# Designing a minibinder for a Lasiodiplodia AA1-like protein

The target is an AA1-like domain-containing protein from Lasiodiplodia.

Target sequence: MKFITAAAATAAAALLNAAAALAPPTPSSDPSVVATYLIQDFLIGFVDNVVSFKVGMINGETAAECSTSGSAVVSNQSYTCNNSYFSFTLDTDELPFNLTLRENWDQGPIAGSTLIFYHSQNVVIQLRYVE

Starting binder sequence: MSEAQQEVRDIMSNYGLTDEEGSFIYGYAVKVLGVSPEEAVSAIKELAERLEEEEGIVEIDPEDFLYDLKEFVKELRQ

Predicted complex (target, then binder):
């Protein structure tokens, strides 16, 4: 398990969040969510055959940079990011587009999806174990 | 840039879209919907005129337009 930046920062913060301390305890923390990222700098150009974005961590660091490389943008084709633990698909057959991000962890792959469009900014995506 | 791509940008600008949004719509038509550049210009122009004439639309939302364009192209291919 990577108990490092994403898990350590969010796990400790979830129990120590000052806003949570001021409100009634919430049962709403979804235990199935393994990691939360931001999709940043999302760019899609069908003439240029490019999809690119960054996988941002809450602390402002970048976990991965993802892009299609040198090929046509193919709906639902898997593309590997610059960090080989991450890969993504983009479903362009539906509107709005559906971005699925996958990350390989030691305990098994995690994945999550979000709706995204041409000019979306800083979109949250939550990953869960793939069964 | 191709003449067809520029023509789509010009058409879309009449409905409040930026050049970048026009290029995005053109690229979707040609690369995702698989129409020729000339068919893209014709379909985009006809759909925009239909929306303006029948619904009074003077500004286009690019996401809604792409949805309508996808359905419009399907109908043309039948």
């Amino acid at each position: 398990m990577k108990f490092i930046t994403a898990a350590a920062a969010t796990a400790a913060a979830a129990l120590l969040n000052a806003a949570a301390a001021l409100a009634p305890p919430t049962p709403s923390s979804d235990p199935s969510v393994v990691a939360t990222y931001l999709i940043q700098d999302f760019l899609i150009g069908f003439v240029d055959n490019v999809v690119s974005f960054k996988v941002g961590m809450i602390n402002g660091e970048t976990a991965a940079e993802c892009s299609t490389s040198g090929s046509a943008v193919v709906s639902n084709q898997s593309y590997t990011c610059n960090n080989s633990y991450f890969s993504f698909t983009l479903d362009t057959d539906e509107l709005p587009f559906n971005l699925t991000l996958r990350e390989n962890w030691d305990q098994g792959p995690i994945a999550g999806s979000t709706l995204i469009f041409y000019h979306s900014q800083n979109v949250v995506i939550q990953l869960r174990y793939v069964e | 840039m191709s003449e067809a791509q520029q023509e789509v940008r010009d058409i879309m600008s009449n409905y409040g879209l930026t050049d970048e949004e026009g290029s995005f719509i053109y690229g979707y038509a040609v690369k995702v919907l698989g129409v020729s550049p000339e068919e893209a210009v014709s379909a985009i122009k006809e759909l925009a005129e239909r929306l303006e004439e029948e619904e009074g639309i003077v500004e286009i939302d690019p996401e809604d337009f792409l949805y309508d364009l996808k359905e419009f192209v399907k109908e043309l291919r039948q």

Every structure and binding effect described here is predicted by computation, not measured.

## The binder's face and its margins

What does mutating the binder's Glu20 to Gln do? Predicted binding is essentially unchanged, so the starting design remains the incumbent, the best so far. In helix 2, Glu20 only grazes target Tyr118. Gln20 hydrogen-bonds to it through its own backbone, with no evident benefit.

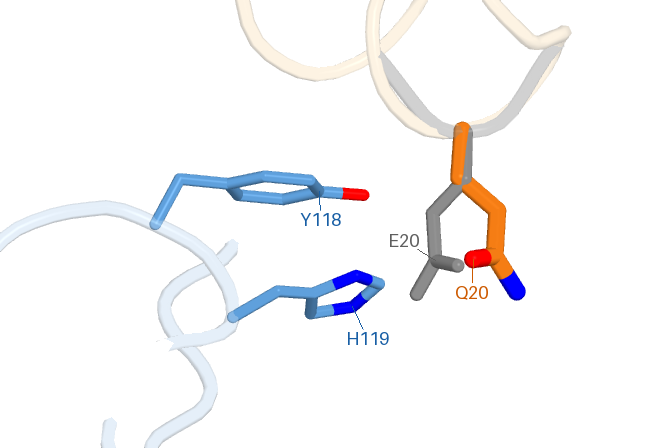
Glu20 to Gln, with the old side chain gray, the new one orange, and target Tyr118 and His119 blue. These views use one predicted model apiece and draw its polar contacts as dashes; the discussion ignores those that don't recur across predictions.

How does the binder fare with Leu51 to Lys and Glu63 to Leu? Predicted binding is much stronger, and this variant becomes the incumbent. Position 51, in helix 3, has no lasting target contact either way. In helix 4, Glu63 rests against target Phe117 alone, whereas Leu63 also reaches Leu95 and Pro96. Trading a charge for a hydrocarbon on this nonpolar patch is a plausible cause, though neither mutation is tested alone.

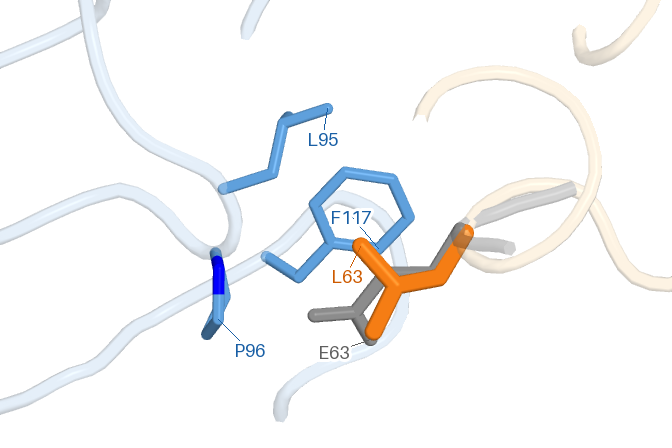
Glu63 to Leu, beside target Leu95, Pro96 and Phe117.

What follows from the binder mutations Phe24 to Trp and Val32 to Ser? The pair is predicted to be very harmful, and the variant cannot be placed reliably on the target. Both sites lie in helix 2, where Phe24 nestles among target Ile44, Phe46, Phe97, Phe117 and Tyr118, and Val32 touches Phe46. Tryptophan may overfill the first site, while serine offers little nonpolar surface at the second.

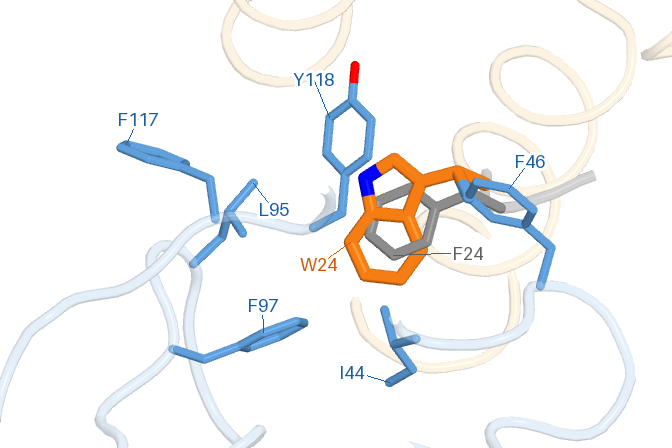
Phe24 to Trp, among target Ile44, Phe46, Leu95, Phe97, Phe117 and Tyr118.

Does Ser36 to Thr, in a binder loop, matter? It is predicted to be harmless but no help, so the incumbent stays. Neither side chain keeps in contact with the target. Elsewhere, binder Leu66 picks up target Leu95, without a noticeable gain.

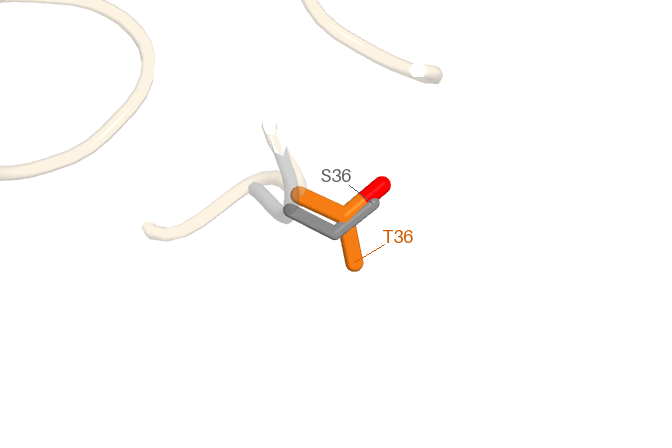
Ser36 to Thr, with no target residue near enough to draw.

What happens when the binder takes Glu20 to His and Leu63 to Pro? Predicted binding is far weaker. Pro63 keeps target Phe117 but loses Leu95 and Pro96, the binder shifts, and its Tyr67 also leaves Leu95. New contacts, from binder His20 to target His119 and from binder Glu21 and Pro62 to target Tyr118, do not compensate. Proline lacks a backbone NH and may distort helix 4, although His20 could share the blame.

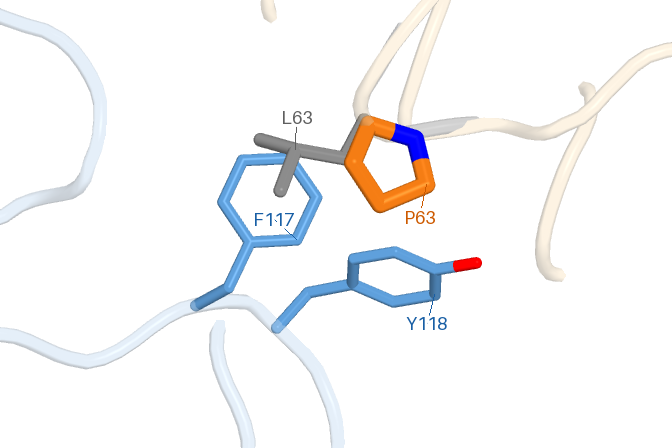
Leu63 to Pro, with target Phe117 and Tyr118.

## Around target Phe46 and Tyr118

What is the effect of Gly27 to Asp with Pro62 to Ile in the binder? Predicted binding falls sharply, and no dependable bound arrangement emerges. Gly27, in helix 2, brushes target Phe46 and Val47, while Pro62, in helix 4, brushes Phe117. Aspartate may force bulk and charge into a tight nonpolar gap, but its effect cannot be separated from that of isoleucine.

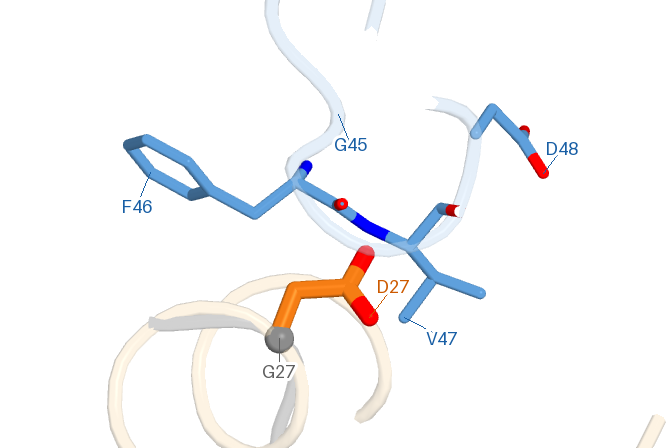
Gly27 to Asp, overlaid on the incumbent's pose near target Gly45, Phe46, Val47 and Asp48.

How do the binder mutations Glu20 to Ser and Gly27 to Ser turn out? They are predicted to be very harmful, leaving the binder's placement uncertain. Glu20 hardly meets target Tyr118 and has already tolerated glutamine. Suspicion therefore leans toward position 27, where even serine may crowd target Phe46 and Val47.

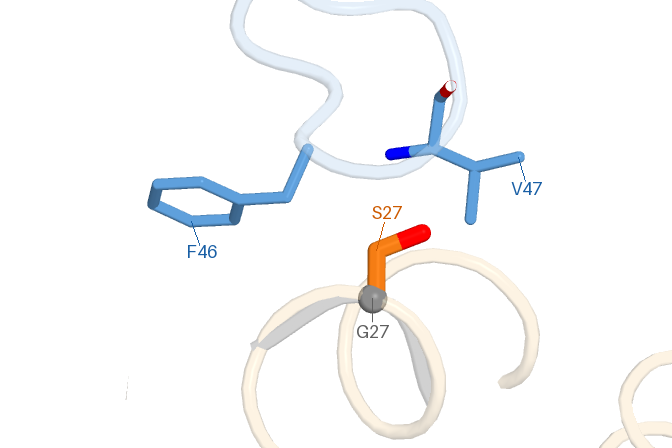
Gly27 to Ser, overlaid on the incumbent's pose beside target Phe46 and Val47.

What about Tyr28 to Phe together with Pro62 to Gln in the binder? Predicted binding is much weaker, with no trustworthy model of the complex. Tyr28, in helix 2, lies against target Phe46, Leu95 and Phe97, and phenylalanine removes only its hydroxyl. Glutamine puts a polar group near target Phe117. The earlier contacts do not reveal which matters.

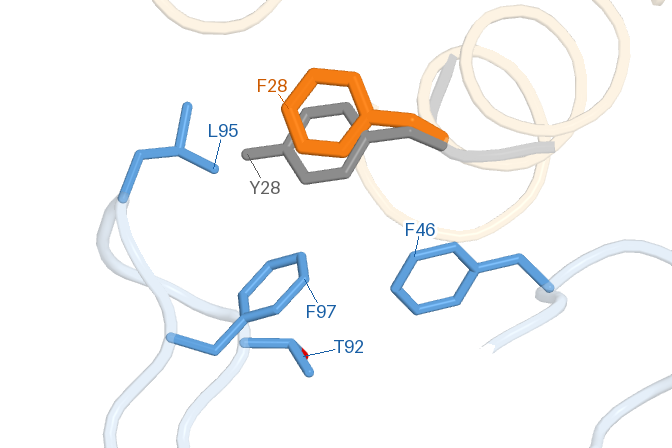
Tyr28 to Phe, overlaid on the incumbent's pose with target Phe46, Thr92, Leu95 and Phe97.

Where do Glu21 to Asp and Lys70 to Phe leave the binder? Its predicted binding drops steeply. In helix 2, Asp21 preserves the packing against target Tyr118 and the hydrogen bond to His119, and adds a bond to Tyr118, which binder Pro62 now touches too. In helix 4, Lys70 donates a hydrogen bond to the backbone of target Asp93, whereas Phe70 holds no contact. That loss is the likelier cause, though it is not isolated.

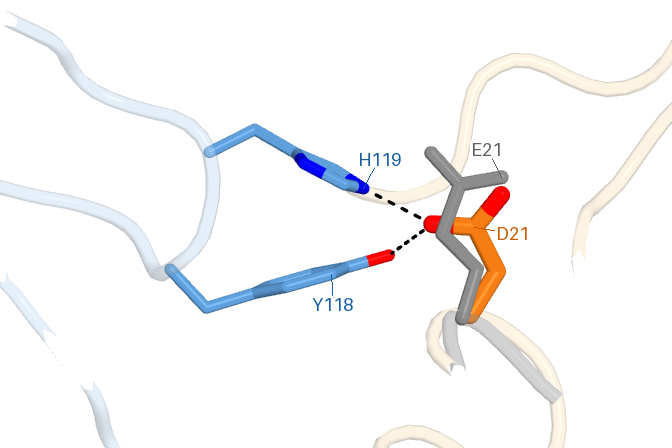
Glu21 to Asp, next to target Tyr118 and His119.

## Around target Leu95

What comes of the binder mutations Leu17 to Ala and Tyr67 to Ile? They are predicted to be helpful, and the variant takes over as incumbent. Loop position 17 has no persistent target contact, and Ile67, in helix 4, meets target Leu95 just as tyrosine does. Binder Tyr28 and Lys31 gain hydrogen bonds to the backbones of target Thr92 and Phe46, respectively. The smaller side chains may let the binder settle better, but neither can claim the credit alone.

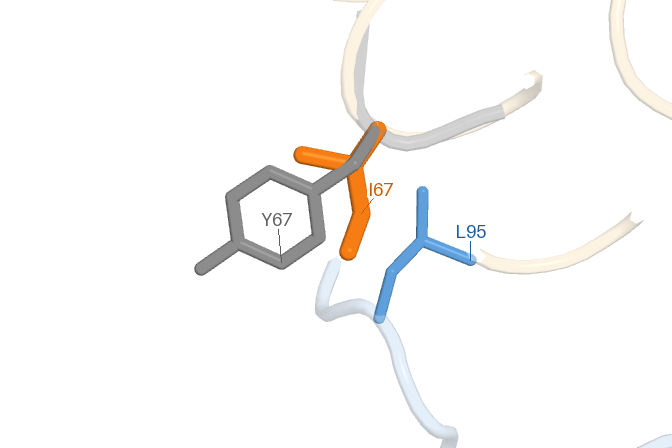
Tyr67 to Ile, beside target Leu95.

How does the binder respond to Lys51 to His and Leu63 to Met? Predicted binding is weaker. Position 51 still has no stable contact. Met63 retains target Pro96 and Phe117 but misses Leu95, and binder Lys31 loses its bond to the backbone of target Phe46. Branched leucine may fill this patch better than flexible methionine.

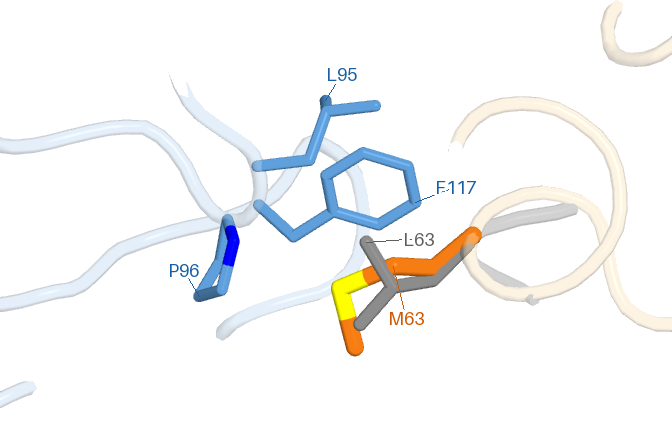
Leu63 to Met, with target Leu95, Pro96 and Phe117.

What does the binder's Tyr28 to Asp do by itself? This mutation is predicted to be very harmful, and no convincing complex results. Tyr28 covers target Phe46, Leu95 and Phe97 and bonds to the backbone of Thr92. Short, charged aspartate probably cannot replace that ring, and it would sit near the target's acidic Asp93 and Glu94.

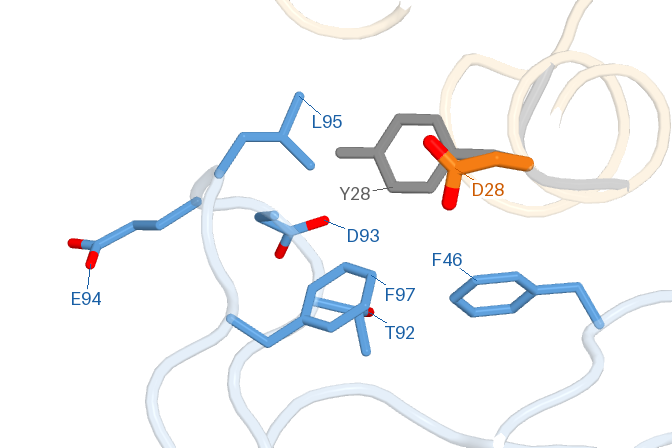
Tyr28 to Asp, overlaid on the incumbent's pose with target Phe46, Thr92, Asp93, Glu94, Leu95 and Phe97.

What results from Glu21 to Ala plus Gly27 to Ala in the binder? Predicted binding is far weaker, and the docking becomes unreliable. Alanine shortens the side chain that leans on target Tyr118 and adds a methyl facing Phe46 and Val47. Aspartate, serine and alanine at position 27 all accompany large losses, which suggests that only glycine fits, although each comes with a second mutation.

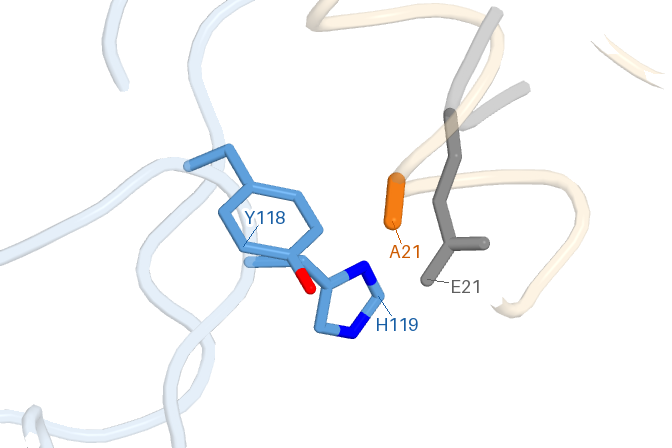
Glu21 to Ala, near target Tyr118 and His119.

What happens with the binder mutations Lys31 to Arg and Leu63 to Asp? Predicted binding weakens greatly. Arg31, in helix 2, keeps lysine's packing and backbone bond with target Phe46. Asp63 gives up target Leu95 and Pro96, and binder Phe24 and Leu66 both lose target Phe117. A new salt bridge from binder Lys70 to target Glu94 does not make up for this. As with the original glutamate, a charge at position 63 seems ill suited to the nonpolar patch.

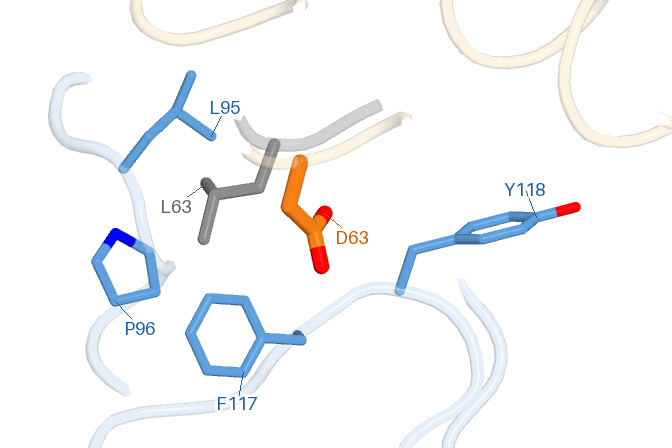
Leu63 to Asp, with target Leu95, Pro96, Phe117 and Tyr118.

Does the binder's Lys51 to Tyr make a difference? Predicted binding stays about level, and the incumbent is retained. Neither residue consistently touches the target. This indifference supports the inference that position 63 drives the earlier results in which both sites change.

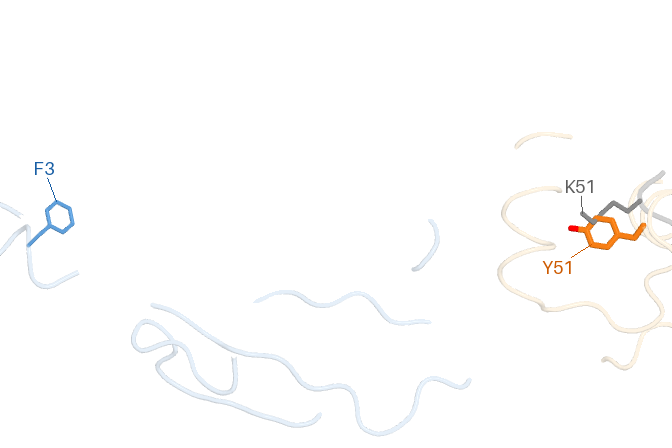
Lys51 to Tyr, with target Phe3.

## Around target Phe117

How do Lys31 to Pro and Pro62 to Ala affect the binder? The combination is predicted to be very harmful. Pro31 still touches target Phe46 but cannot donate a hydrogen bond to its backbone, and it may bend helix 2. Ala62 skims target Phe117 as proline does, so position 31 is the more likely source of the loss.

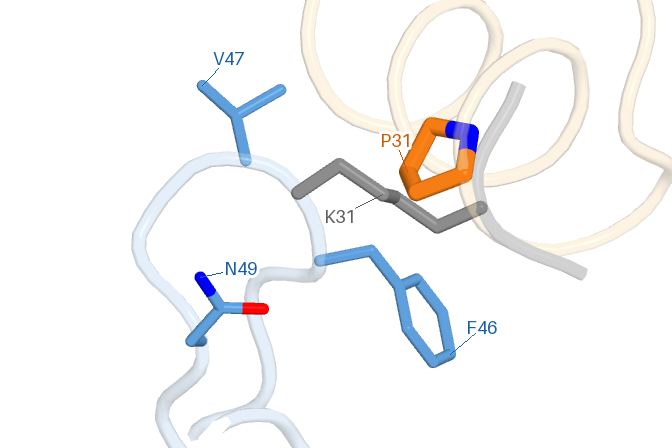
Lys31 to Pro, beside target Phe46, Val47 and Asn49.

What do Phe24 to Ser and Leu63 to Tyr do to the binder? Predicted binding is much weaker, and the variant finds no well-defined position. Serine removes the ring lodged among target Ile44, Phe46, Phe97, Phe117 and Tyr118. Tyrosine may be too bulky for leucine's place against target Leu95, Pro96 and Phe117. Either could suffice.

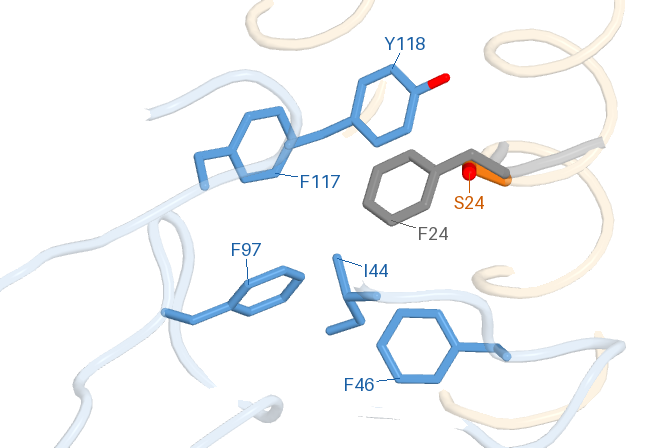
Phe24 to Ser, overlaid on the incumbent's pose among target Ile44, Phe46, Phe97, Phe117 and Tyr118.

What does Pro62 to Leu alone do in the binder? Predicted binding is stronger, making this variant the incumbent. Where proline only skims target Phe117, leucine presses against both Phe117 and Tyr118, and binder Leu66 gains target Leu95. The added nonpolar contact apparently outweighs binder Tyr28's loss of target Phe97 and of its bond to Thr92. The earlier isoleucine variant also changes Gly27, so it is no clean comparison.

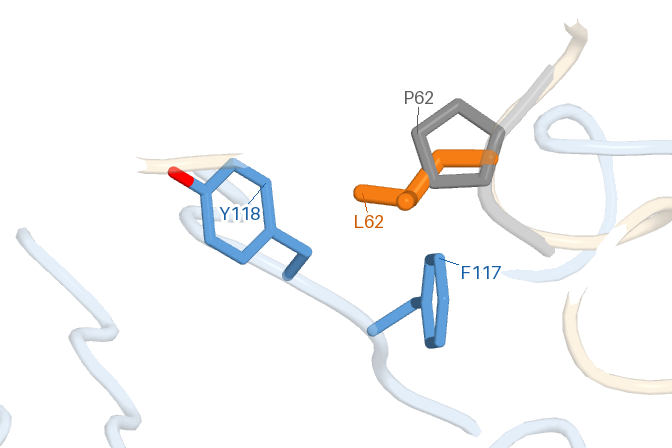
Pro62 to Leu, with target Phe117 and Tyr118.

How does the binder do with Glu55 to Asn and Leu62 to Phe? The pair is predicted to be harmful. Position 55, in helix 3, makes no sustained contact before or after. Phe62 still meets target Phe117 and Tyr118, but the binder shifts and its Leu66 loses target Leu95. The larger ring may push helix 4 out of place, though Asn55 is not ruled out.

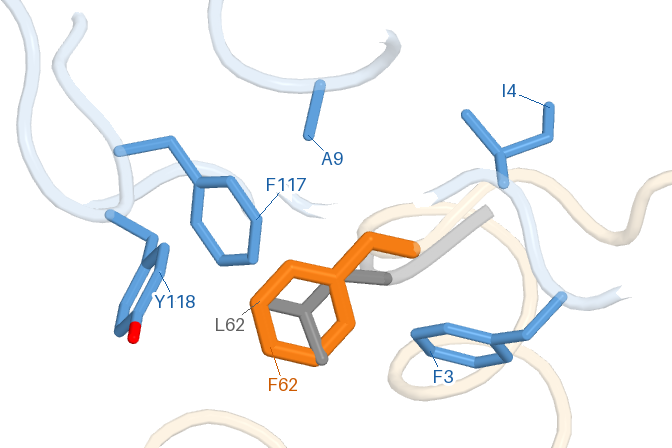
Leu62 to Phe, with target Phe3, Ile4, Ala9, Phe117 and Tyr118.

## What the target asks of a binder

The best design carries Leu17 to Ala, Leu51 to Lys, Pro62 to Leu, Glu63 to Leu and Tyr67 to Ile. Its predicted binding is much stronger than the starting design's, and its interface is modelled with confidence.

Final binder sequence: MSEAQQEVRDIMSNYGATDEEGSFIYGYAVKVLGVSPEEAVSAIKELAERKEEEEGIVEIDLLDFLIDLKEFVKELRQ

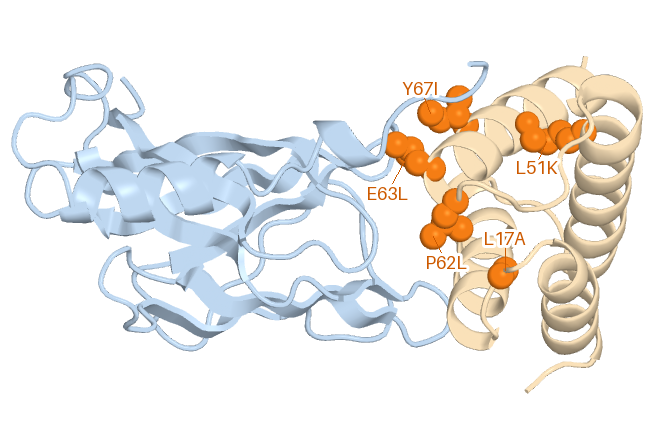
The final complex, with the target pale blue, the binder pale orange and side chains that differ from the start as orange spheres.

The predictions favor covering the target's nonpolar surface with two helices. On binder helix 2, they favor Phe24 in the cluster of target Ile44, Phe46, Phe97, Phe117 and Tyr118, with Tyr28 against target Phe46 and Leu95, and probably glycine at 27. On helix 4, they favor medium-sized aliphatic side chains: Leu62, Leu63, Leu66 and Ile67 together span target Leu95, Pro96, Phe117 and Tyr118.

At the edges, the predictions favor keeping hydrogen-bond donors. Binder Lys31 reaches target Asn49 and the backbone of Phe46, and binder Lys70 reaches the backbone of target Asp93. The binder's Gln5 and Tyr26 rest on target Val47, its Val32 on target Phe46, and its Glu21 on target Tyr118.

With the caution that most evidence comes from paired mutations, the predictions argue against charge at binder positions 28 and 63, proline at 31 or 63, any side chain at 27, a much smaller residue at 24, and larger rings at 24, 62 or 63.